Substitutions in a minibinder against a Glycomycetaceae polyketide cyclase/dehydrase

Target, a polyketide cyclase/dehydrase from Glycomycetaceae (possibly one domain of it): MKPKFEATAILELPLAQAEAAILDVRTGPPGQGHVWLLGDTTGAVTGGPQRFTAMLGNYRLTVDVDRERRTIATQGGWWYRGEYALEPAGPHTRVTHRVYNVAGPATRWGVPLANRLFIGFQAQTRASFADTVRDMGKRLGCRVSLPDPVAT

Starting binder: QDFEENKDEVADVLLRVITEDLALGKGKIYKELGLNSKEKILEYFEKHPDKAKKAYEETMKEYQ

Every structure and binding outcome described here was computed, and none was measured.

1. The first trial combined A23I, G25A and I29R. Binder Ala23 lay against target Tyr59, Gly25 had no steady contact, and Ile29 only grazed target Phe118, Ile119 and Gln124. Predicted affinity rose, and this became the current lead. Ile23 stayed on Tyr59, while Ala25 reached target Tyr80 and hydrogen-bonded through its backbone to Ser128. Arg29 formed hydrogen bonds with the Ile119 backbone and, through its own backbone, with Gln124. The binder's first helix may have been better anchored, though the contributions could not be separated.

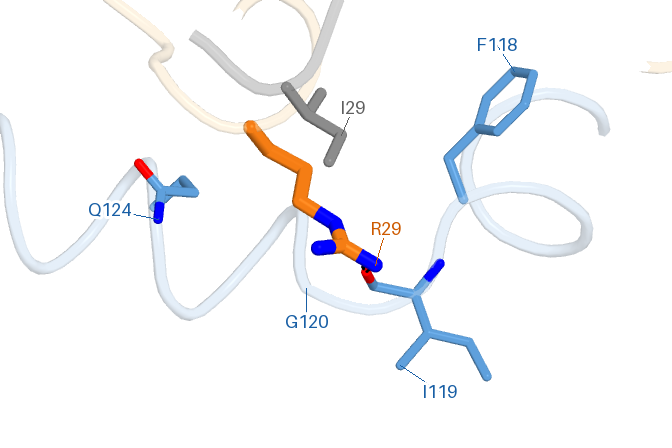
I29R beside target Phe118, Ile119 and Gln124, with the old side chain gray, the new one orange and target residues blue. Here and below, any dashes link polar atoms that lie close in one sampled model; the text follows the consensus of the predictions, so the two can differ.

2. Next came E9Y and A52V. Binder Glu9 had no stable partner, and Ala52 just brushed target Leu117. The pair was computed to be favorable and was carried forward. Tyr9 now rested on target Trp109, and Val52 packed against Leu117. Both plausibly covered more of the target's hydrophobic surface, and either could have supplied the gain.

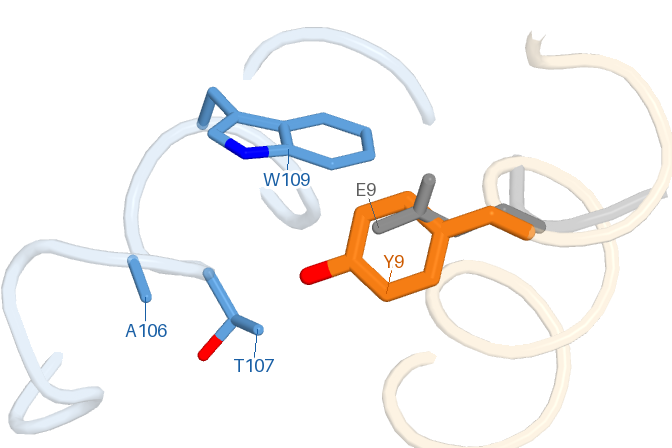
E9Y near target Ala106, Thr107 and Trp109.

3. L22I changed a residue in the binder's first helix that had no steady target contact. The variant scored above the current lead and replaced it. Ile22 made no steady contact either, so the interface offered no explanation.

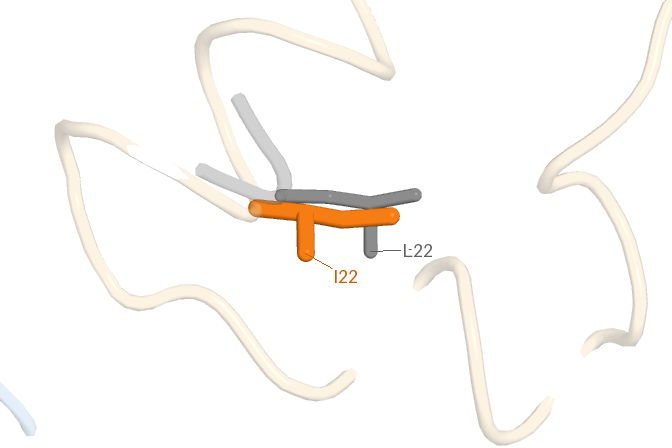
L22I, with no target residue close enough to be drawn.

4. K26T was paired with Y30I. The backbone of binder Lys26 hydrogen-bonded to target Ser128, and Tyr30 sat on target Phe118. Predicted affinity fell sharply, so neither was kept. Thr26 retained the Ser128 bond and touched target Thr125, but Ile30 left Phe118 for Phe121 and Gln124. Binder Asp21 and Arg29 lost their hydrogen bonds to Gln124. Removing the aromatic ring may have unsettled this region, although Thr26 could also have contributed.

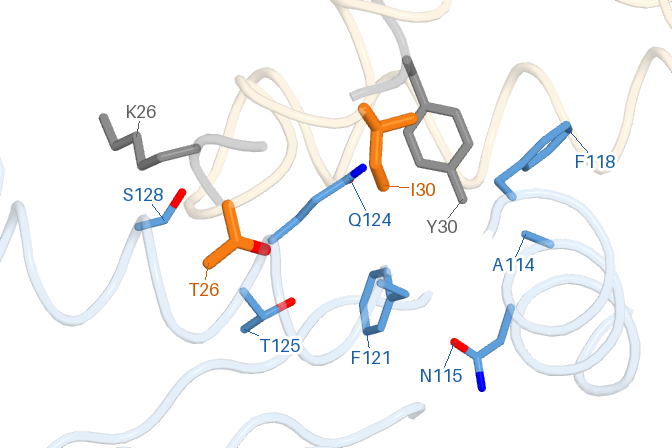
K26T and Y30I with target Phe118, Phe121, Gln124, Thr125 and Ser128.

5. This trial made Y9F, R29Y and Y44A. Binder Tyr9 touched target Trp109, Arg29 bonded to target Ile119 and Gln124, and Tyr44 leaned on target Phe118. By the model, the result was less likely to bind than the current lead. Phe9 stayed on Trp109, and Tyr29 gave up the Ile119 bond while gaining contact with Phe118. Ala44 no longer reached the target, and binder Lys51 lost its hold on target Leu117. The missing ring at position 44 was a plausible cause.

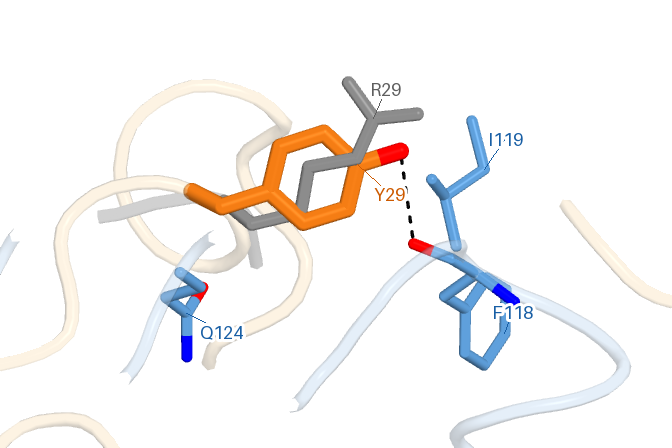
R29Y beside target Phe118, Ile119 and Gln124.

6. R16F, E20L and E62Y were introduced together. Binder Arg16 lay on target Trp78, and Glu62 formed a salt bridge with target Arg116. Glu20 hydrogen-bonded to target Tyr59 and to the loop backbone running from Gly77 to Tyr80. The design scored far below the current lead, and no reliable binding pose emerged. Leucine cannot accept the hydrogen bonds that a carboxylate takes from backbone NH groups, making E20L a likely contributor alongside the removal of the salt bridge.

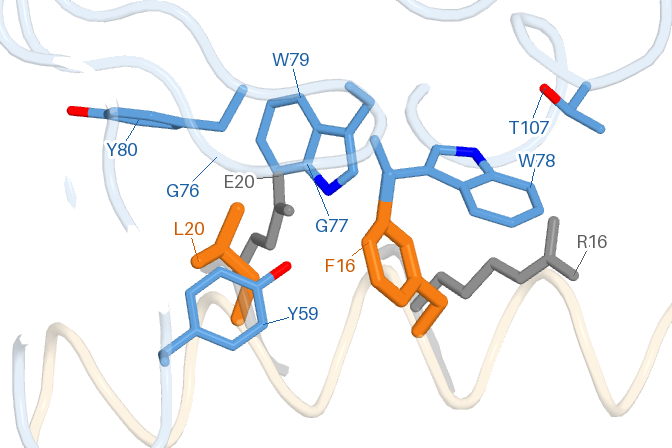
E20L and R16F with target Tyr59, Gly76 through Tyr80, and Thr107.

7. The substitutions were V13T, D21T and M60V. Binder Val13 touched target Thr107 and Trp109, Asp21 hydrogen-bonded to target Gln124, and Met60 also touched Trp109. This variant was expected to be a weaker binder and was set aside. Thr13 and Val60 kept the same partners, while Thr21 switched to target Trp79. Less hydrophobic coverage of Trp109 or the lost Gln124 bond might have mattered, but the contacts gave no clear answer.

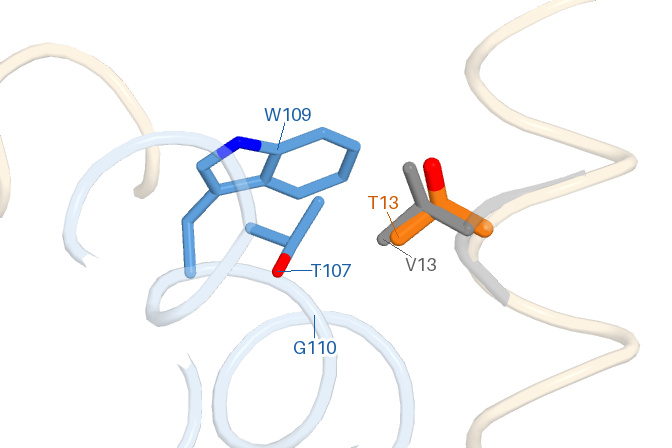
V13T next to target Thr107, Trp109 and Gly110.

8. E20S, L24N and A25G all lay in the later part of the binder's first helix. Glu20 held the target's Gly77 to Tyr80 backbone, Leu24 packed against target Leu61 and Tyr80, and Ala25 met Tyr80 and Ser128. The combination was computed to be strongly unfavorable, and the binder could not be placed with confidence. Serine was probably too short to replace glutamate, asparagine too polar for the leucine site, and glycine a poor support for the helix.

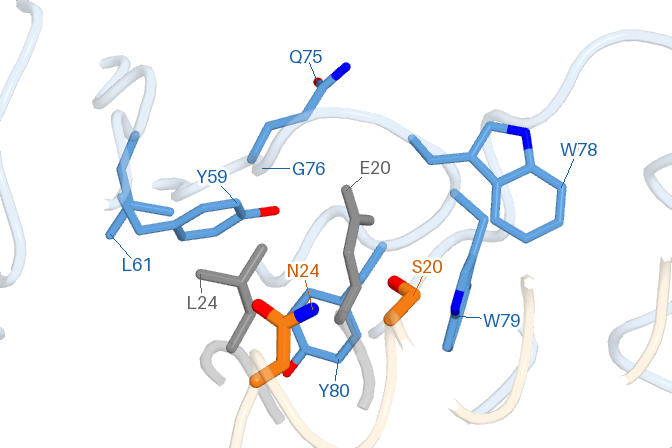
E20S and L24N with target Tyr59, Leu61, Trp78, Trp79 and Tyr80.

9. V17F was tested alone. Binder Val17 nestled against target Trp79, Gly110 and Val111, with a backbone hydrogen bond to Trp79. Predicted affinity dropped steeply. Phe17 preserved that bond and touched Trp79, Val111 and target Ala114, but lost Gly110. The ring was probably too bulky for a spot where valine let the binder's helix sit close to the target's.

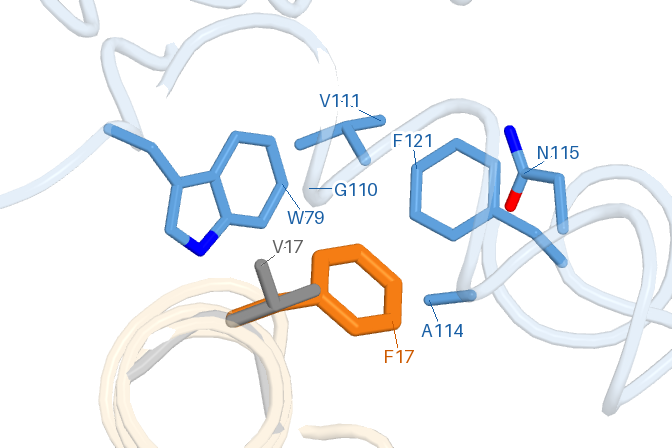
V17F among target Trp79, Gly110, Val111 and Ala114.

10. Here E20T came with I23L and K28S. Binder Glu20 bonded to target Tyr59 and the adjacent loop, Ile23 rested on Tyr59, and Lys28 skimmed target Gln124 and Asp131. The model made this design much less likely to bind. Leu23 kept Tyr59 and added target Leu56, and Ser28 remained marginal. Thr20 merely touched target Trp79, with all the glutamate's hydrogen bonds gone, which was the most likely source of the decline.

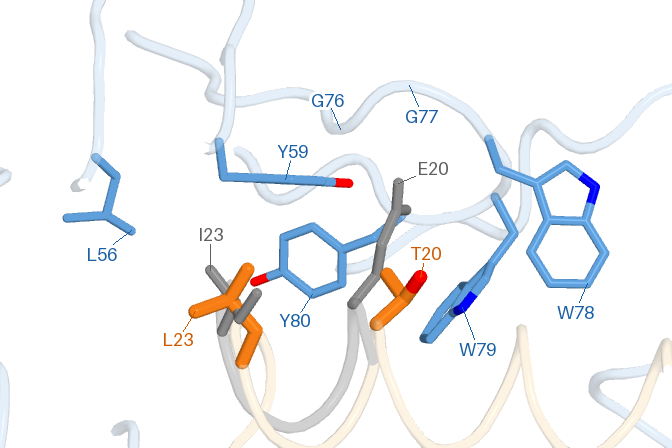
E20T and I23L with target Leu56, Tyr59 and Gly76 through Tyr80.

11. V13Q, A25M and Y63M followed. Binder Val13 contacted target Thr107 and Trp109, Ala25 contacted target Tyr80 and Ser128, and Tyr63 covered target Arg108, Trp109 and Pro112. Predicted affinity was essentially unchanged, and the current lead stayed. Gln13 kept the same partners, Met63 lost Pro112, and Met25 extended to target Trp79, Phe121 and Thr125. Position 25 apparently had room for a longer side chain, though gains and losses may have cancelled.

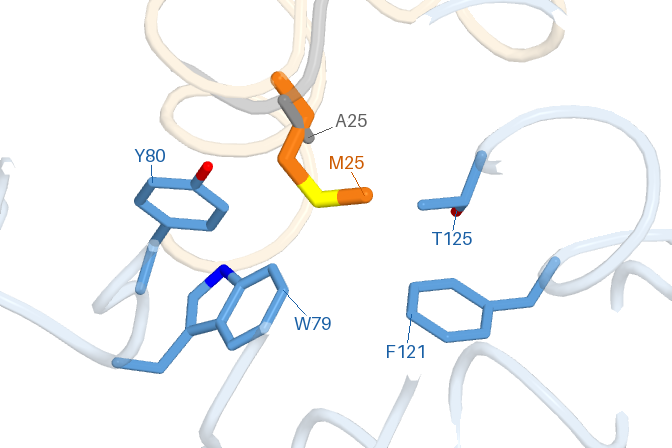
A25M beside target Trp79, Tyr80, Phe121 and Thr125.

12. R16E was combined with A25G. Binder Arg16 lay along target Trp78, while Ala25 touched target Tyr80 and bonded to Ser128. The outcome was a much weaker expected binder. Glu16 still touched Trp78, but Gly25 had no steady contact, and binder Lys26 and Asp21 lost their bonds to target Ser128 and Gln124. The helix end had probably loosened, and any cost of the charge reversal could not be isolated.

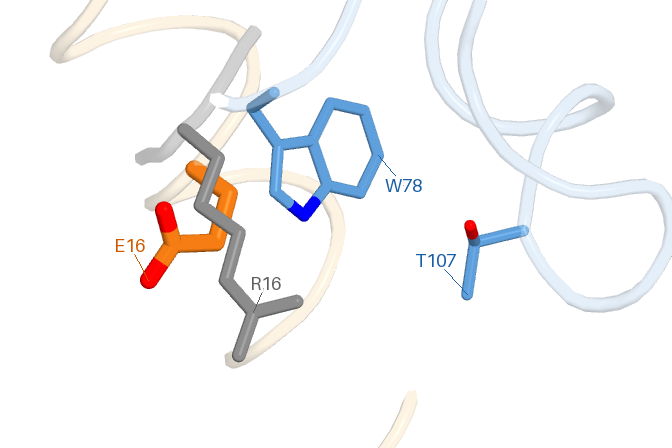
R16E next to target Trp78 and Thr107.

13. R16Q removed the positive charge from the binder residue lying on target Trp78. It scored about level with the current lead and was not adopted. Gln16 kept the contact, suggesting that the tryptophan needed a side chain to lean on more than it needed a charge.

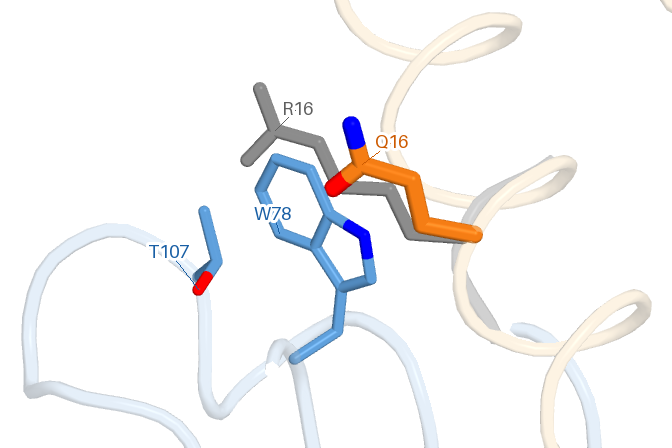
R16Q next to target Trp78 and Thr107.

14. V17N and L24K were made together. Binder Val17 packed against target Trp79, Gly110 and Val111, and Leu24 against target Leu61 and Tyr80. Predicted affinity fell a long way, and no dependable pose was found. Burying an amide or a charge on these largely nonpolar surfaces would cost favorable interactions with water, so either substitution could have been responsible.

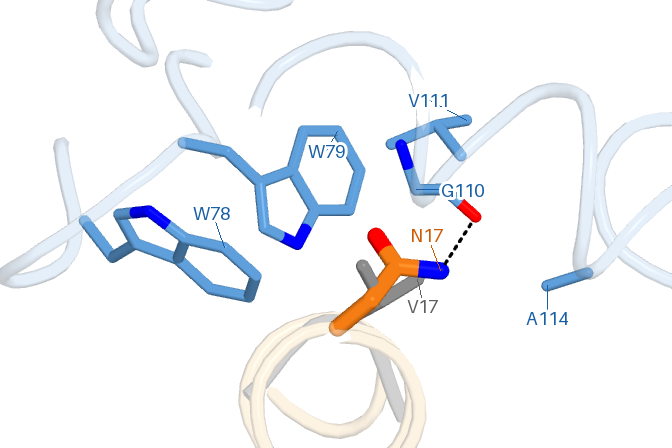
V17N among target Trp78, Trp79, Gly110, Val111 and Ala114.

15. This trial joined I18R to Y44E. Binder Ile18 only grazed target Phe118, whereas Tyr44 packed against it. The pair was computed to be highly unfavorable. Arg18 found no steady partner, Glu44 hardly reached Phe118, and binder Lys51 again came away from target Leu117. That echoed trial 5 and suggested that Tyr44 supported this patch. The new charges may also have disturbed the binder's own core.

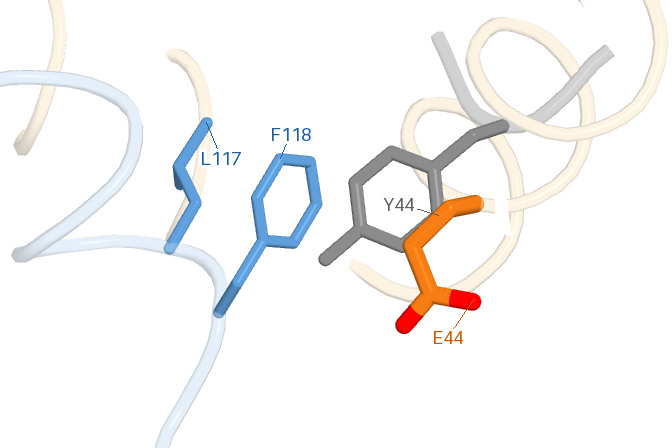
Y44E beside target Leu117 and Phe118.

16. The next set was E20G, K26H and Y56V. Binder Glu20 gripped target Tyr59 and the Gly77 to Tyr80 backbone, Lys26 bonded to target Ser128, and Tyr56 touched target Leu113. It scored far below the current lead. Val56 stayed on Leu113, and His26 moved to target Gln124 and Thr125, hydrogen-bonding to the latter. Gly20 kept only a faint contact with Tyr59, so the vacated glutamate site was again the leading suspect.

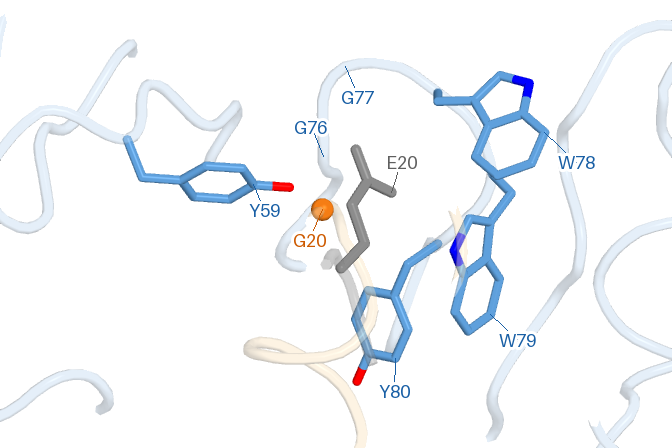
E20G with target Tyr59 and Gly76 through Tyr80.

17. A25V was paired with R29K. Binder Ala25 met target Tyr80 and Ser128, and Arg29 bonded to target Ile119 and Gln124. By the model, the variant was about as likely to bind as the current lead, which was retained. Val25 added contacts with target Trp79 and Thr125, while Lys29 kept only the backbone bond to Gln124. Either the Ile119 bond mattered little, or the extra packing offset its loss.

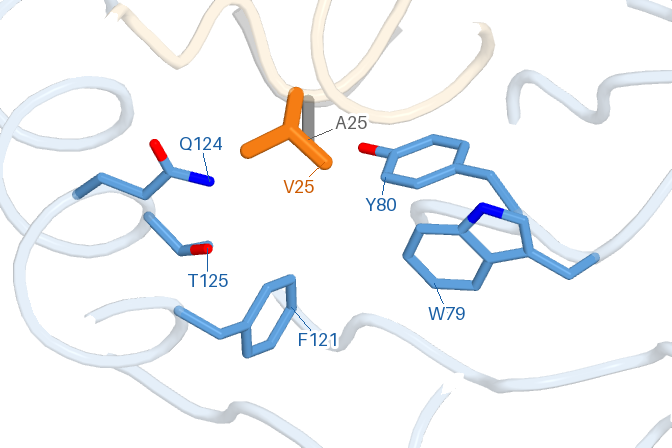
A25V beside target Trp79, Tyr80, Phe121, Gln124 and Thr125.

18. A25G on its own removed the binder methyl group that touched target Tyr80. Predicted affinity fell heavily. Gly25 kept its backbone bond to target Ser128 but lost Tyr80, and binder Lys26 lost its own Ser128 bond. That bond had also vanished in trial 11 without a net penalty, so lost packing and greater helix flexibility were likelier causes. A25G could thus have explained much of the decline in trials 8 and 12.

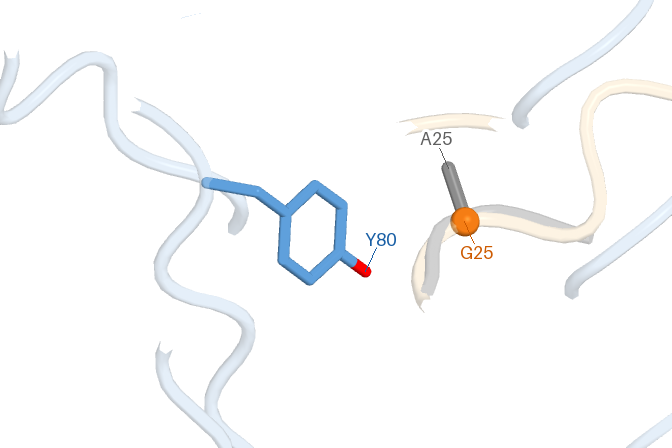
A25G next to target Tyr80.

The best design overall came from trial 3 and carried E9Y, L22I, A23I, G25A, I29R and A52V. It was expected to be a much stronger binder than the starting design, with a confidently predicted interface.

Final binder: QDFEENKDYVADVLLRVITEDIILAKGKRYKELGLNSKEKILEYFEKHPDKVKKAYEETMKEYQ

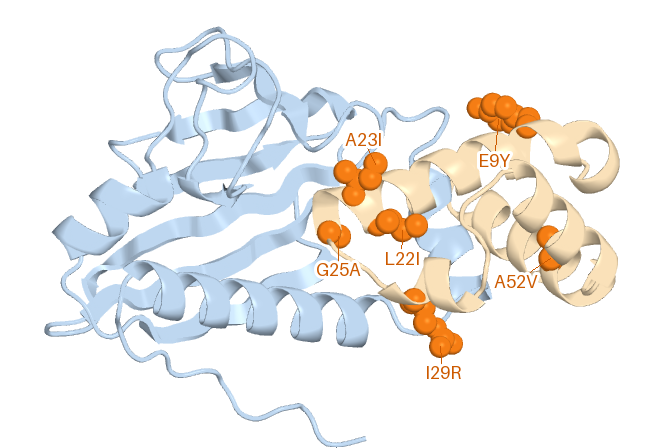
The final complex, with the target pale blue, the binder pale orange and side chains that differ from the start as orange spheres.

The predictions favored a glutamate at binder position 20, hydrogen-bonded to target Tyr59 and the Gly77 to Tyr80 backbone. Every design that replaced it fared far worse, although each carried other substitutions too. Around it, they favored a compact hydrophobic residue at 17, leucine at 24 against target Leu61 and Tyr80, and a nonpolar side chain at 25, where alanine, valine and methionine all appeared workable. Glutamine served as well as arginine at 16, and isoleucine was preferred over leucine at 22 for no visible reason.

Along the target helix from Arg108 to Leu117 and at the adjoining Phe118, the best-scoring design offered mainly hydrophobic cover. Binder Tyr9, Val10, Val13, Met60 and Tyr63 surrounded Trp109, Leu14 and Tyr56 met Leu113, Val52 met Leu117, and Tyr30 and Tyr44 lay on Phe118. Binder Glu58 and Glu62 paired with target Arg116, though their value was never isolated.

The clearest things to avoid, by these predictions, were phenylalanine at binder position 17 and glycine at 25. Evidence from combined substitutions also argued against giving up Glu20, placing polar residues at 17 and 24, or removing the aromatic rings at 30 and 44.